The surface that the binder covers on its target, a glutaredoxin family protein from Tessaracoccus, comprises a stretch of strand, nearby loops and the edges of helices, where aromatic side chains lie among acidic ones. The binder is a nanobody (VHH) of 118 residues. No experimental measurements are involved: all structures and binding effects are computational predictions.

The target sequence, possibly one domain of the protein, is: MAPAARVRLLTRSGCHLCEDAERIVQRTCQARGATYALVDVDSDEALKAEFSDHVPVLIIDDVVRSYWFVDEAALANWL

The starting binder is: QVQLVESGGGLVQAGGSLRLSCVVSGSSLDDYNIGWYRQAPGKQRELVAAIQRNGIPGYVDSVKGRFTISKDNAKKTVYLQMNSLKPEDTADYFCNLADPTRPDKSVWGQGTQVTVSS

Co-folded model of the target and the binder:
Amino acid sequence: MAPAARVRLLTRSGCHLCEDAERIVQRTCQARGATYALVDVDSDEALKAEFSDHVPVLIIDDVVRSYWFVDEAALANWL
Amino acid sequence: QVQLVESGGGLVQAGGSLRLSCVVSGSSLDDYNIGWYRQAPGKQRELVAAIQRNGIPGYVDSVKGRFTISKDNAKKTVYLQMNSLKPEDTADYFCNLADPTRPDKSVWGQGTQVTVSS
Repeated sequence: MAPAARVRLLTRSGCHLCEDAERIVQRTCQARGATYALVDVDSDEALKAEFSDHVPVLIIDDVVRSYWFVDEAALANWL
Repeated sequence: QVQLVESGGGLVQAGGSLRLSCVVSGSSLDDYNIGWYRQAPGKQRELVAAIQRNGIPGYVDSVKGRFTISKDNAKKTVYLQMNSLKPEDTADYFCNLADPTRPDKSVWGQGTQVTVSS
């Protein structure tokens, strides 16, 4: 069984910033041998209530690291 | 209680510059990811720039190279320097404070109006 992803990116359909963030997360995780999961913020009422104004949300090891933008160098350093 | 006051809006001709300020009271800036949004008449509010708690800035494509976000922790103030302004930058500009450890609430200011004439 593969281990659970360390990196979660909370996103929403139709979100242009989310598309940009995912490209960075995918590229960085691939380069570092890490896995990530996309989480639809609208699929869970608690996530929707908590994070709707802040998508995309980068979470690493259950710690929120950024809102709205993902910085590639910072992500690499956290991995 | 944490409060925000935006200022620095006004009327400016296209190509001009303005600096918006967001003054925070009741807390340190170090606790927040901070975003500037704008809302033009008849449009949805959109993020334009943000500065993370660790100081890393980010910008949407439409403002890259023209707008700069920065903060001064001693003055508890976040700035948005807006250069090379265009009529399409006309909007109400709002500051938003988001605590990444308490994601269920964020704080909004009342906004400051920017009008860019052609």

Residues are numbered sequentially along each chain, without an antibody numbering scheme. At the outset, the binder's L47 (framework) and A50 (CDR2) lie against target W68 and F69, while its framework Y37 hydrogen-bonds to W68 and the backbone of D53. Binder N33 (CDR1) meets target Y67, and the CDR3 residues A98, P100 and P103 cover target E50, F51, H54, V64 and Y67. Each candidate is built on, and compared with, the best design so far, called the incumbent.

In the G35F+G58V variant, the predicted interaction with the target is greatly weakened. Binder G35 (CDR1) and G58 (CDR2) only graze target W68 and F69, respectively, and with the larger residues no reliable complex emerges. These glycines may leave room for the target's rings, although the pair cannot show which mutation does the harm. The starting design remains the incumbent.

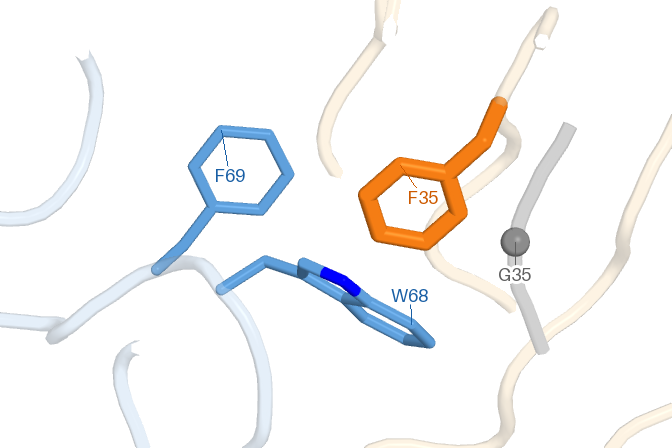
G35F beside target W68 and F69, with the old side chain in gray, the new one in orange and target residues in blue. Only one of the repeated predictions is pictured each time, with dashes for its possible hydrogen bonds; the description keeps to bonds found in a majority of the models.

Introducing D104G into the binder increases its predicted affinity. The CDR3 aspartate makes only marginal contact with target A49 and E50, whereas the glycine forms a backbone-to-backbone hydrogen bond with E50. Elsewhere, binder Y37 settles against target W68, and binder N96 gains a hydrogen bond to target H54. Removing a negative side chain beside a glutamate plausibly lets the loop approach more closely. D104G is carried forward.

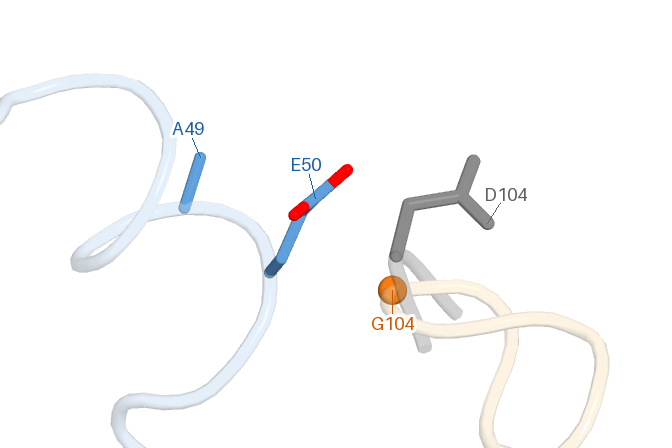
D104G with target A49 and E50.

Consider Q52L+I56Y, both in CDR2. Relative to the incumbent, the computed affinity is raised. L52 keeps the glutamine's contact with target S66 but gives up its hydrogen bond to the Y67 backbone, while Y56 extends the isoleucine's contact with target D71 to include V70. Binder N54 gains a hydrogen bond to D71, and binder N33 loses touch with Y67. Broader coverage of the target loop may outweigh these losses, but neither mutation can be credited alone. Both are kept.

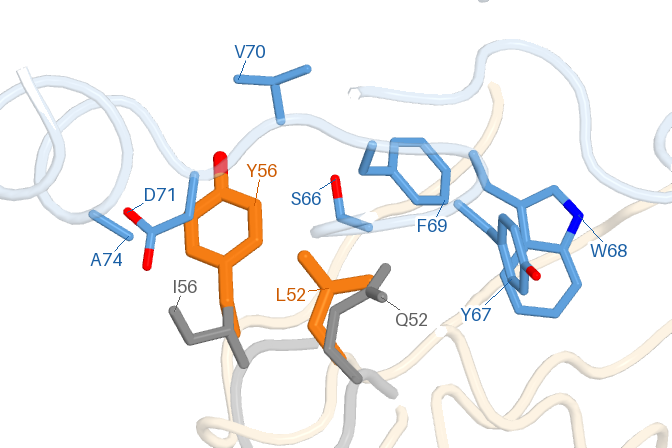
Q52L+I56Y along the target segment from S66 to D71, with A74 nearby.

The G35T variant's modelled grip on the target is far looser than before. Threonine replaces the glycine at the edge of target W68, and the binder can no longer be placed with confidence. That even a modest side chain has this effect suggests very little free space beside the tryptophan. G35 stays.

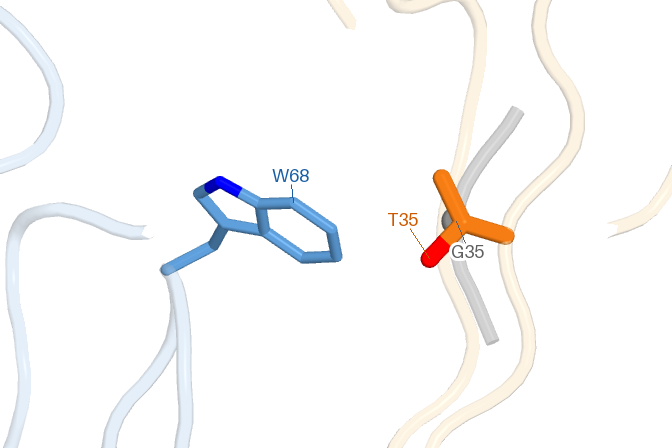
G35T next to target W68.

In the L52I+S106D variant, the interaction is predicted to be much weaker. In the incumbent, L52 rests against target S66 and S106 (CDR3) brushes target H54; the candidate yields no dependable structure for comparison. Isoleucine branches closer to the backbone than leucine, and aspartate adds negative charge near an already acidic surface. Either could be responsible, and neither is retained.

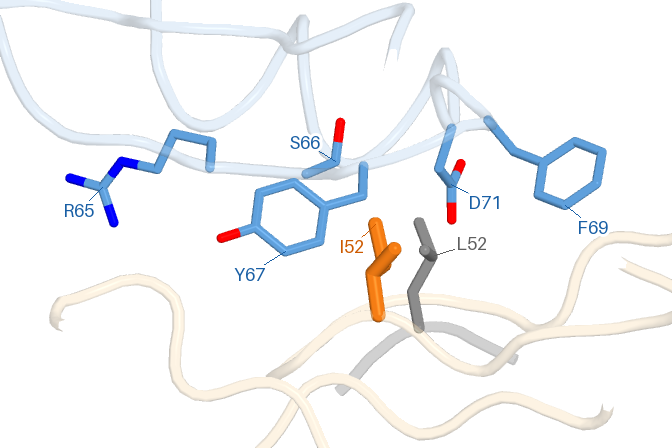
L52I with target R65, S66, Y67, F69 and D71.

Introducing P100L into CDR3 greatly increases the expected affinity. The proline contacts target V64, whereas the leucine reaches both V64 and Y67. Binder N33 returns to Y67 and hydrogen-bonds to its backbone, and binder A98 adds contact with target W68, although binder V60 parts from target L17. The longer nonpolar side chain appears to suit the patch between the valine and the tyrosine ring, and removing proline may also let the loop adjust. This candidate becomes the incumbent.

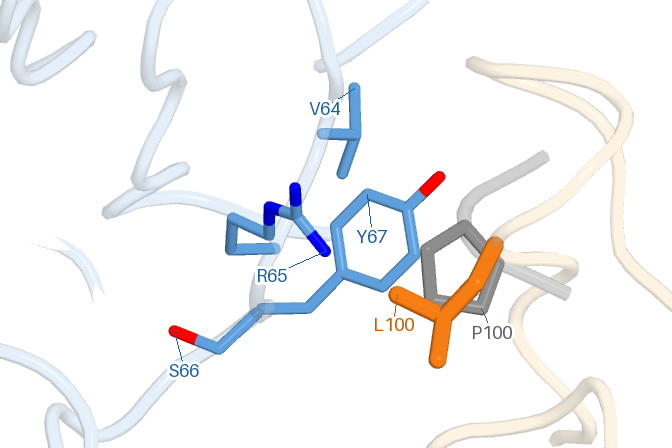
P100L against the target strand from V64 to Y67.

Consider A50P. The predicted affinity falls far below the incumbent's. Binder A50 sits against target W68 and F69, and with proline there no credible binding arrangement is found. Proline's ring adds bulk and removes a backbone hydrogen-bond donor, either of which could disturb a close fit against the aromatic pair. The alanine is kept.

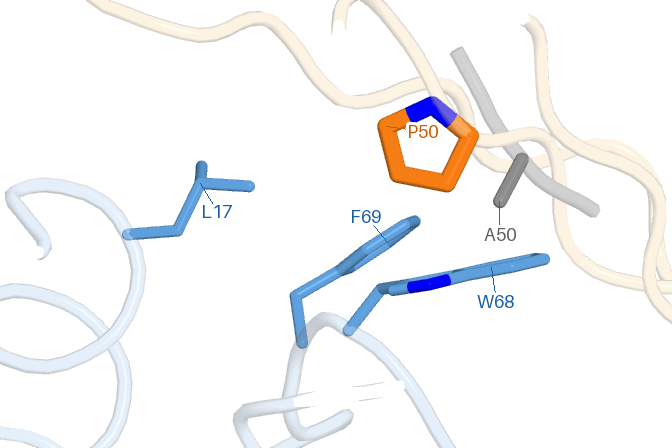
A50P with target L17, W68 and F69.

The G35Y variant's grip is computed to be much looser than before. The glycine's light contact with target W68 gives way to a complex too uncertain to interpret. Tyrosine could in principle stack against tryptophan, but the result with threonine already suggests that there is no room for a ring. The mutation is discarded.

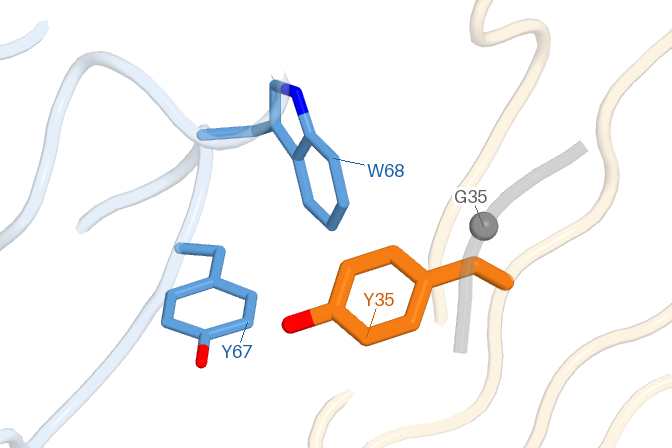
G35Y near target Y67 and W68.

In the I34V variant, the predicted interaction is essentially preserved. Both isoleucine and valine at this CDR1 position have only glancing contact with target W68, so the lost methyl group probably contributes little to the interface. With no clear gain, the incumbent keeps I34.

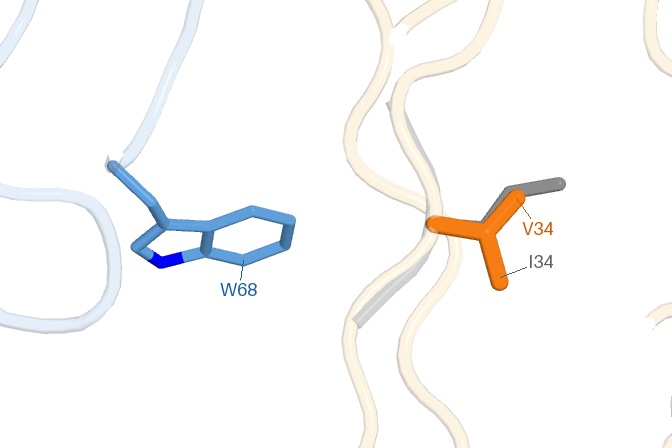
I34V near target W68.

Introducing Y56F leaves the modelled affinity about unchanged. The phenylalanine still lies against target D71, though it lacks the tyrosine's contact with V70. The hydroxyl group and the V70 contact therefore both seem dispensable when the ring is present. Y56 remains in the incumbent.

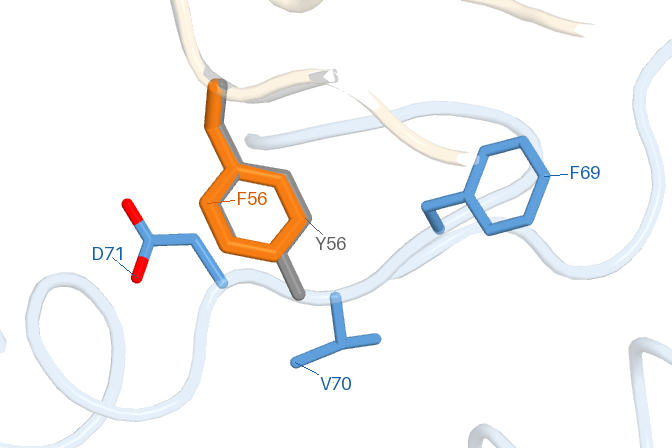
Y56F with target F69, V70 and D71.

Consider G35P. The expected affinity is sharply lowered. Proline makes fuller contact with target W68 than glycine does, and binder P103 gains contact with target E50. However, binder Y37 loses both its hydrogen bond and its packing with W68, and binder N33 loses its bond to the target Y67 backbone. The new contact seems to come at the expense of its neighbours, consistent with crowding by every replacement tried here. Glycine is retained.

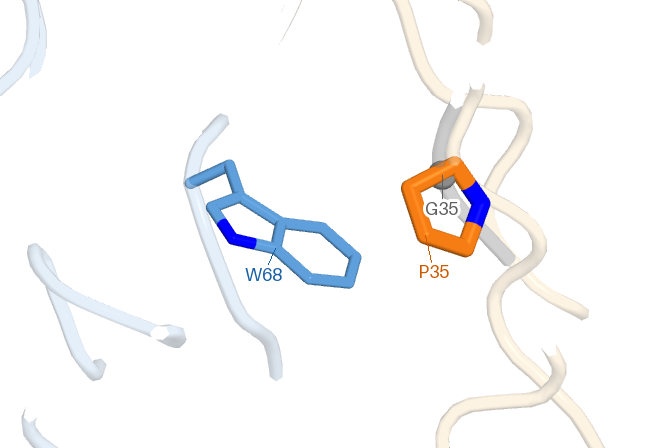
G35P beside target W68.

The N54I+G104N variant's predicted grip is far looser than the incumbent's. In CDR2, I54 touches target D71 but cannot form the asparagine's hydrogen bond. In CDR3, N104 presses against target E50, where the glycine by now only skims E50, F51, H54 and Y67. Binder Y56 gains contact with target F69, and P103 with E50, but P103 leaves V64, L52 leaves S66, and N33 loses its bond to the Y67 backbone. This candidate alone cannot apportion the loss, and it is set aside.

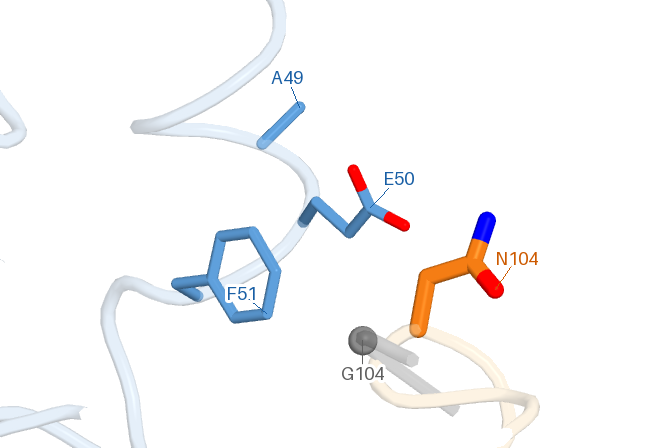
G104N with target A49, E50 and F51.

In the G104N variant, with N54 intact, the computed interaction is greatly weakened. N104 again meets target E50. Binder P103 gains contact with E50 and L100 with S66, but both leave target V64, and binder N96 loses its hydrogen bond to target H54. G104N is thus sufficient for a large loss, leaving the effect of N54I unknown. Since neutral asparagine, like aspartate, fares worse than glycine, small size or backbone freedom probably matters beyond charge. G104 stays.

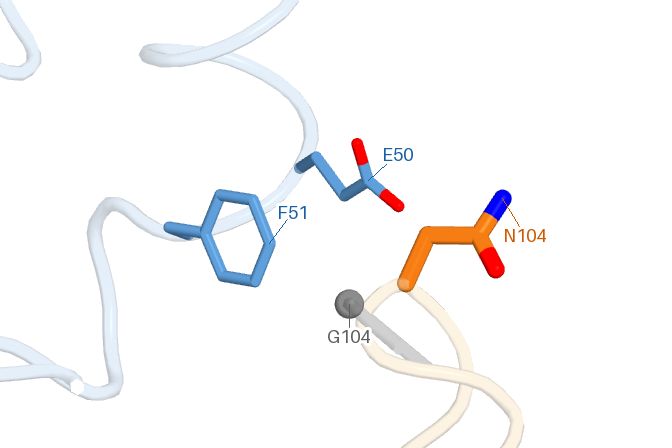
G104N with target E50 and F51.

Introducing A50V decreases the predicted affinity by a wide margin. The alanine's contacts with target W68 and F69 are replaced by no trustworthy model of the complex. Valine is nonpolar and keeps the backbone donor that proline lacks, so excess bulk is the simplest explanation for both results. The incumbent is unchanged.

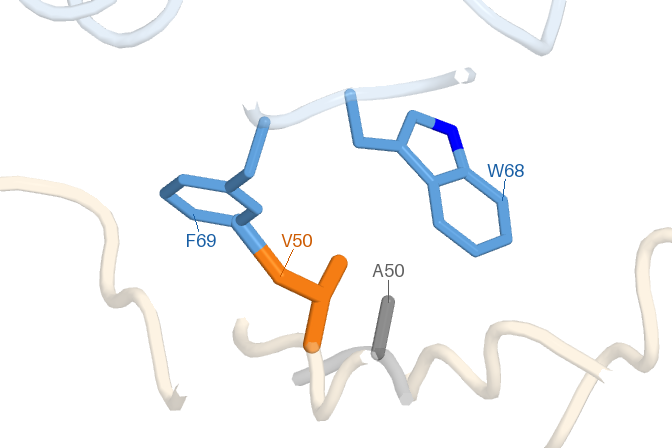
A50V with target W68 and F69.

Consider Y56E+P103I. Relative to the incumbent, the modelled affinity is much lower. E56 replaces the ring that covered target V70 and D71 with a negative charge close to D71, while I103 keeps the proline's contacts with target F51 and V64. Binder N33, L47 and N96 gain contacts with target S66, L17 and W68, respectively, but L52 leaves S66 and L100 leaves V64. Charge repulsion is a plausible cause, although P103I may contribute. Neither is adopted.

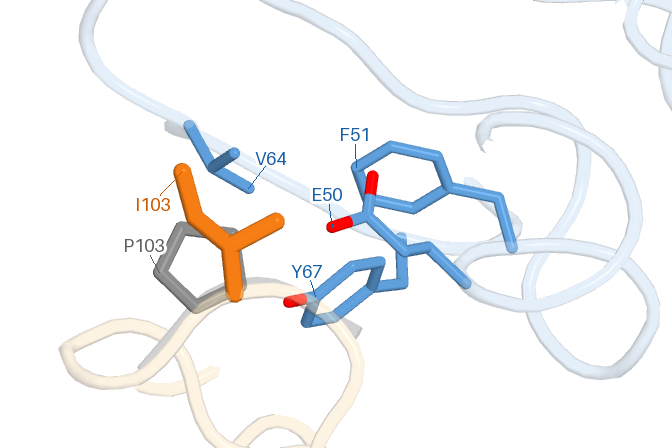
P103I among target E50, F51, V64 and Y67.

The A98L variant's grip is expected to be far looser than before. Binder A98 nestles among target H54, Y67 and W68, and with leucine the binding geometry becomes uncertain. A site bordered by these rings probably accommodates a methyl group but not a long, branched side chain. A98 is retained.

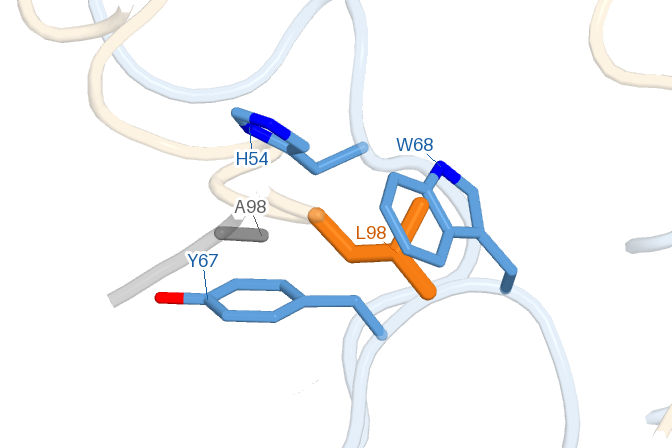
A98L laid onto the earlier design's pose, with target H54, Y67 and W68.

In the L100E+S106A variant, the predicted interaction is severely weakened. E100 still contacts target V64 and Y67 and also reaches R65, while A106, like the serine, hardly meets target H54. Binder V60 regains target L17, but binder N33 loses its backbone bond to Y67 and its packing against Y67 and W68. Placing a carboxylate on a nonpolar patch may cost more than the nearby arginine repays, though the two mutations are not separated. Both are dropped.

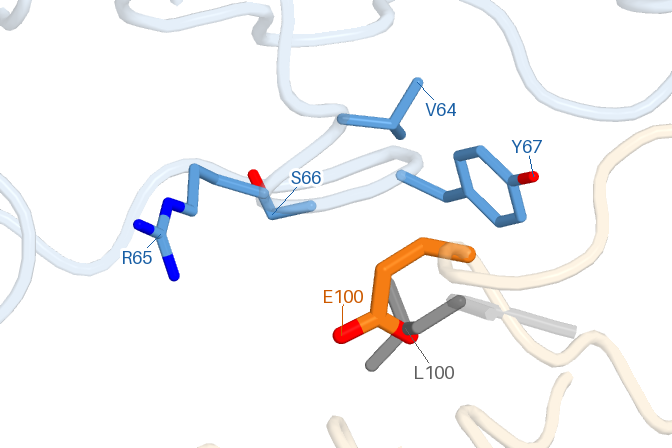
L100E along target V64, R65, S66 and Y67.

Introducing D99Y into CDR3 leaves the computed affinity roughly where it was. Aspartate and tyrosine both hydrogen-bond to target Y67 through their own backbone, which probably explains why so different a side chain matters so little. The incumbent keeps D99.

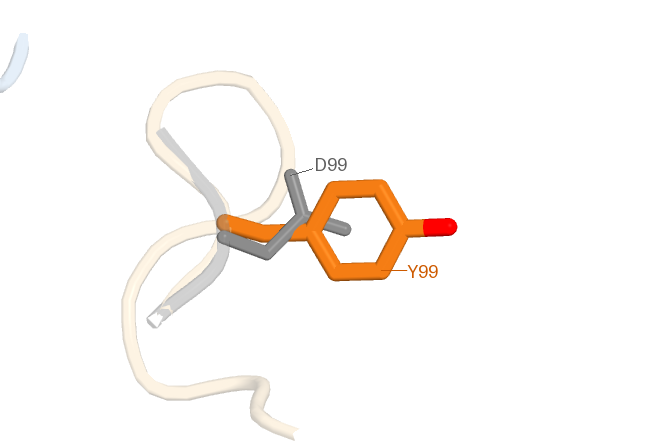
D99Y, with no target residue close enough to be drawn.

The best design overall is therefore Q52L+I56Y+P100L+D104G. Its interface is modelled with confidence, and it is predicted to bind far better than the starting nanobody.

Its sequence is: QVQLVESGGGLVQAGGSLRLSCVVSGSSLDDYNIGWYRQAPGKQRELVAAILRNGYPGYVDSVKGRFTISKDNAKKTVYLQMNSLKPEDTADYFCNLADLTRPGKSVWGQGTQVTVSS

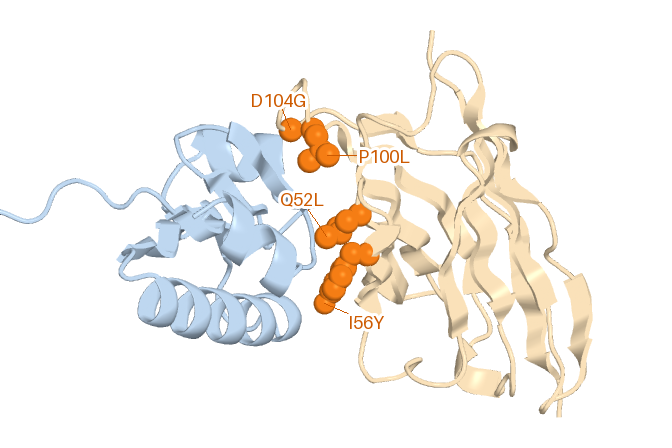
The whole final complex, with the target in pale blue, the binder in pale orange and the side chains that differ from the start as orange spheres.

On this target, the predictions favor a binder that fits closely around Y67, W68 and F69. That means glycine at binder position 35 and alanine at 50 and 98, where every larger residue tried is heavily penalized, and glycine at 104 beside target E50. The preferred models also retain binder L47 against W68 and F69, and hydrogen bonds from binder N33, Y37, N54 and N96 to target Y67, W68, D71 and H54, respectively, although these residues are not varied on their own.

Larger side chains are favored farther out: leucine at binder position 100 across target V64 and Y67, and an aromatic ring at 56 against target D71, the latter introduced together with L52 at target S66. Positions 34 and 99 tolerate the replacements tried. The predictions argue against bulk or proline beside the target's aromatic pair and, less firmly because the evidence comes from paired mutations, against acidic side chains near target D71 or on the nonpolar patch formed by V64 and Y67.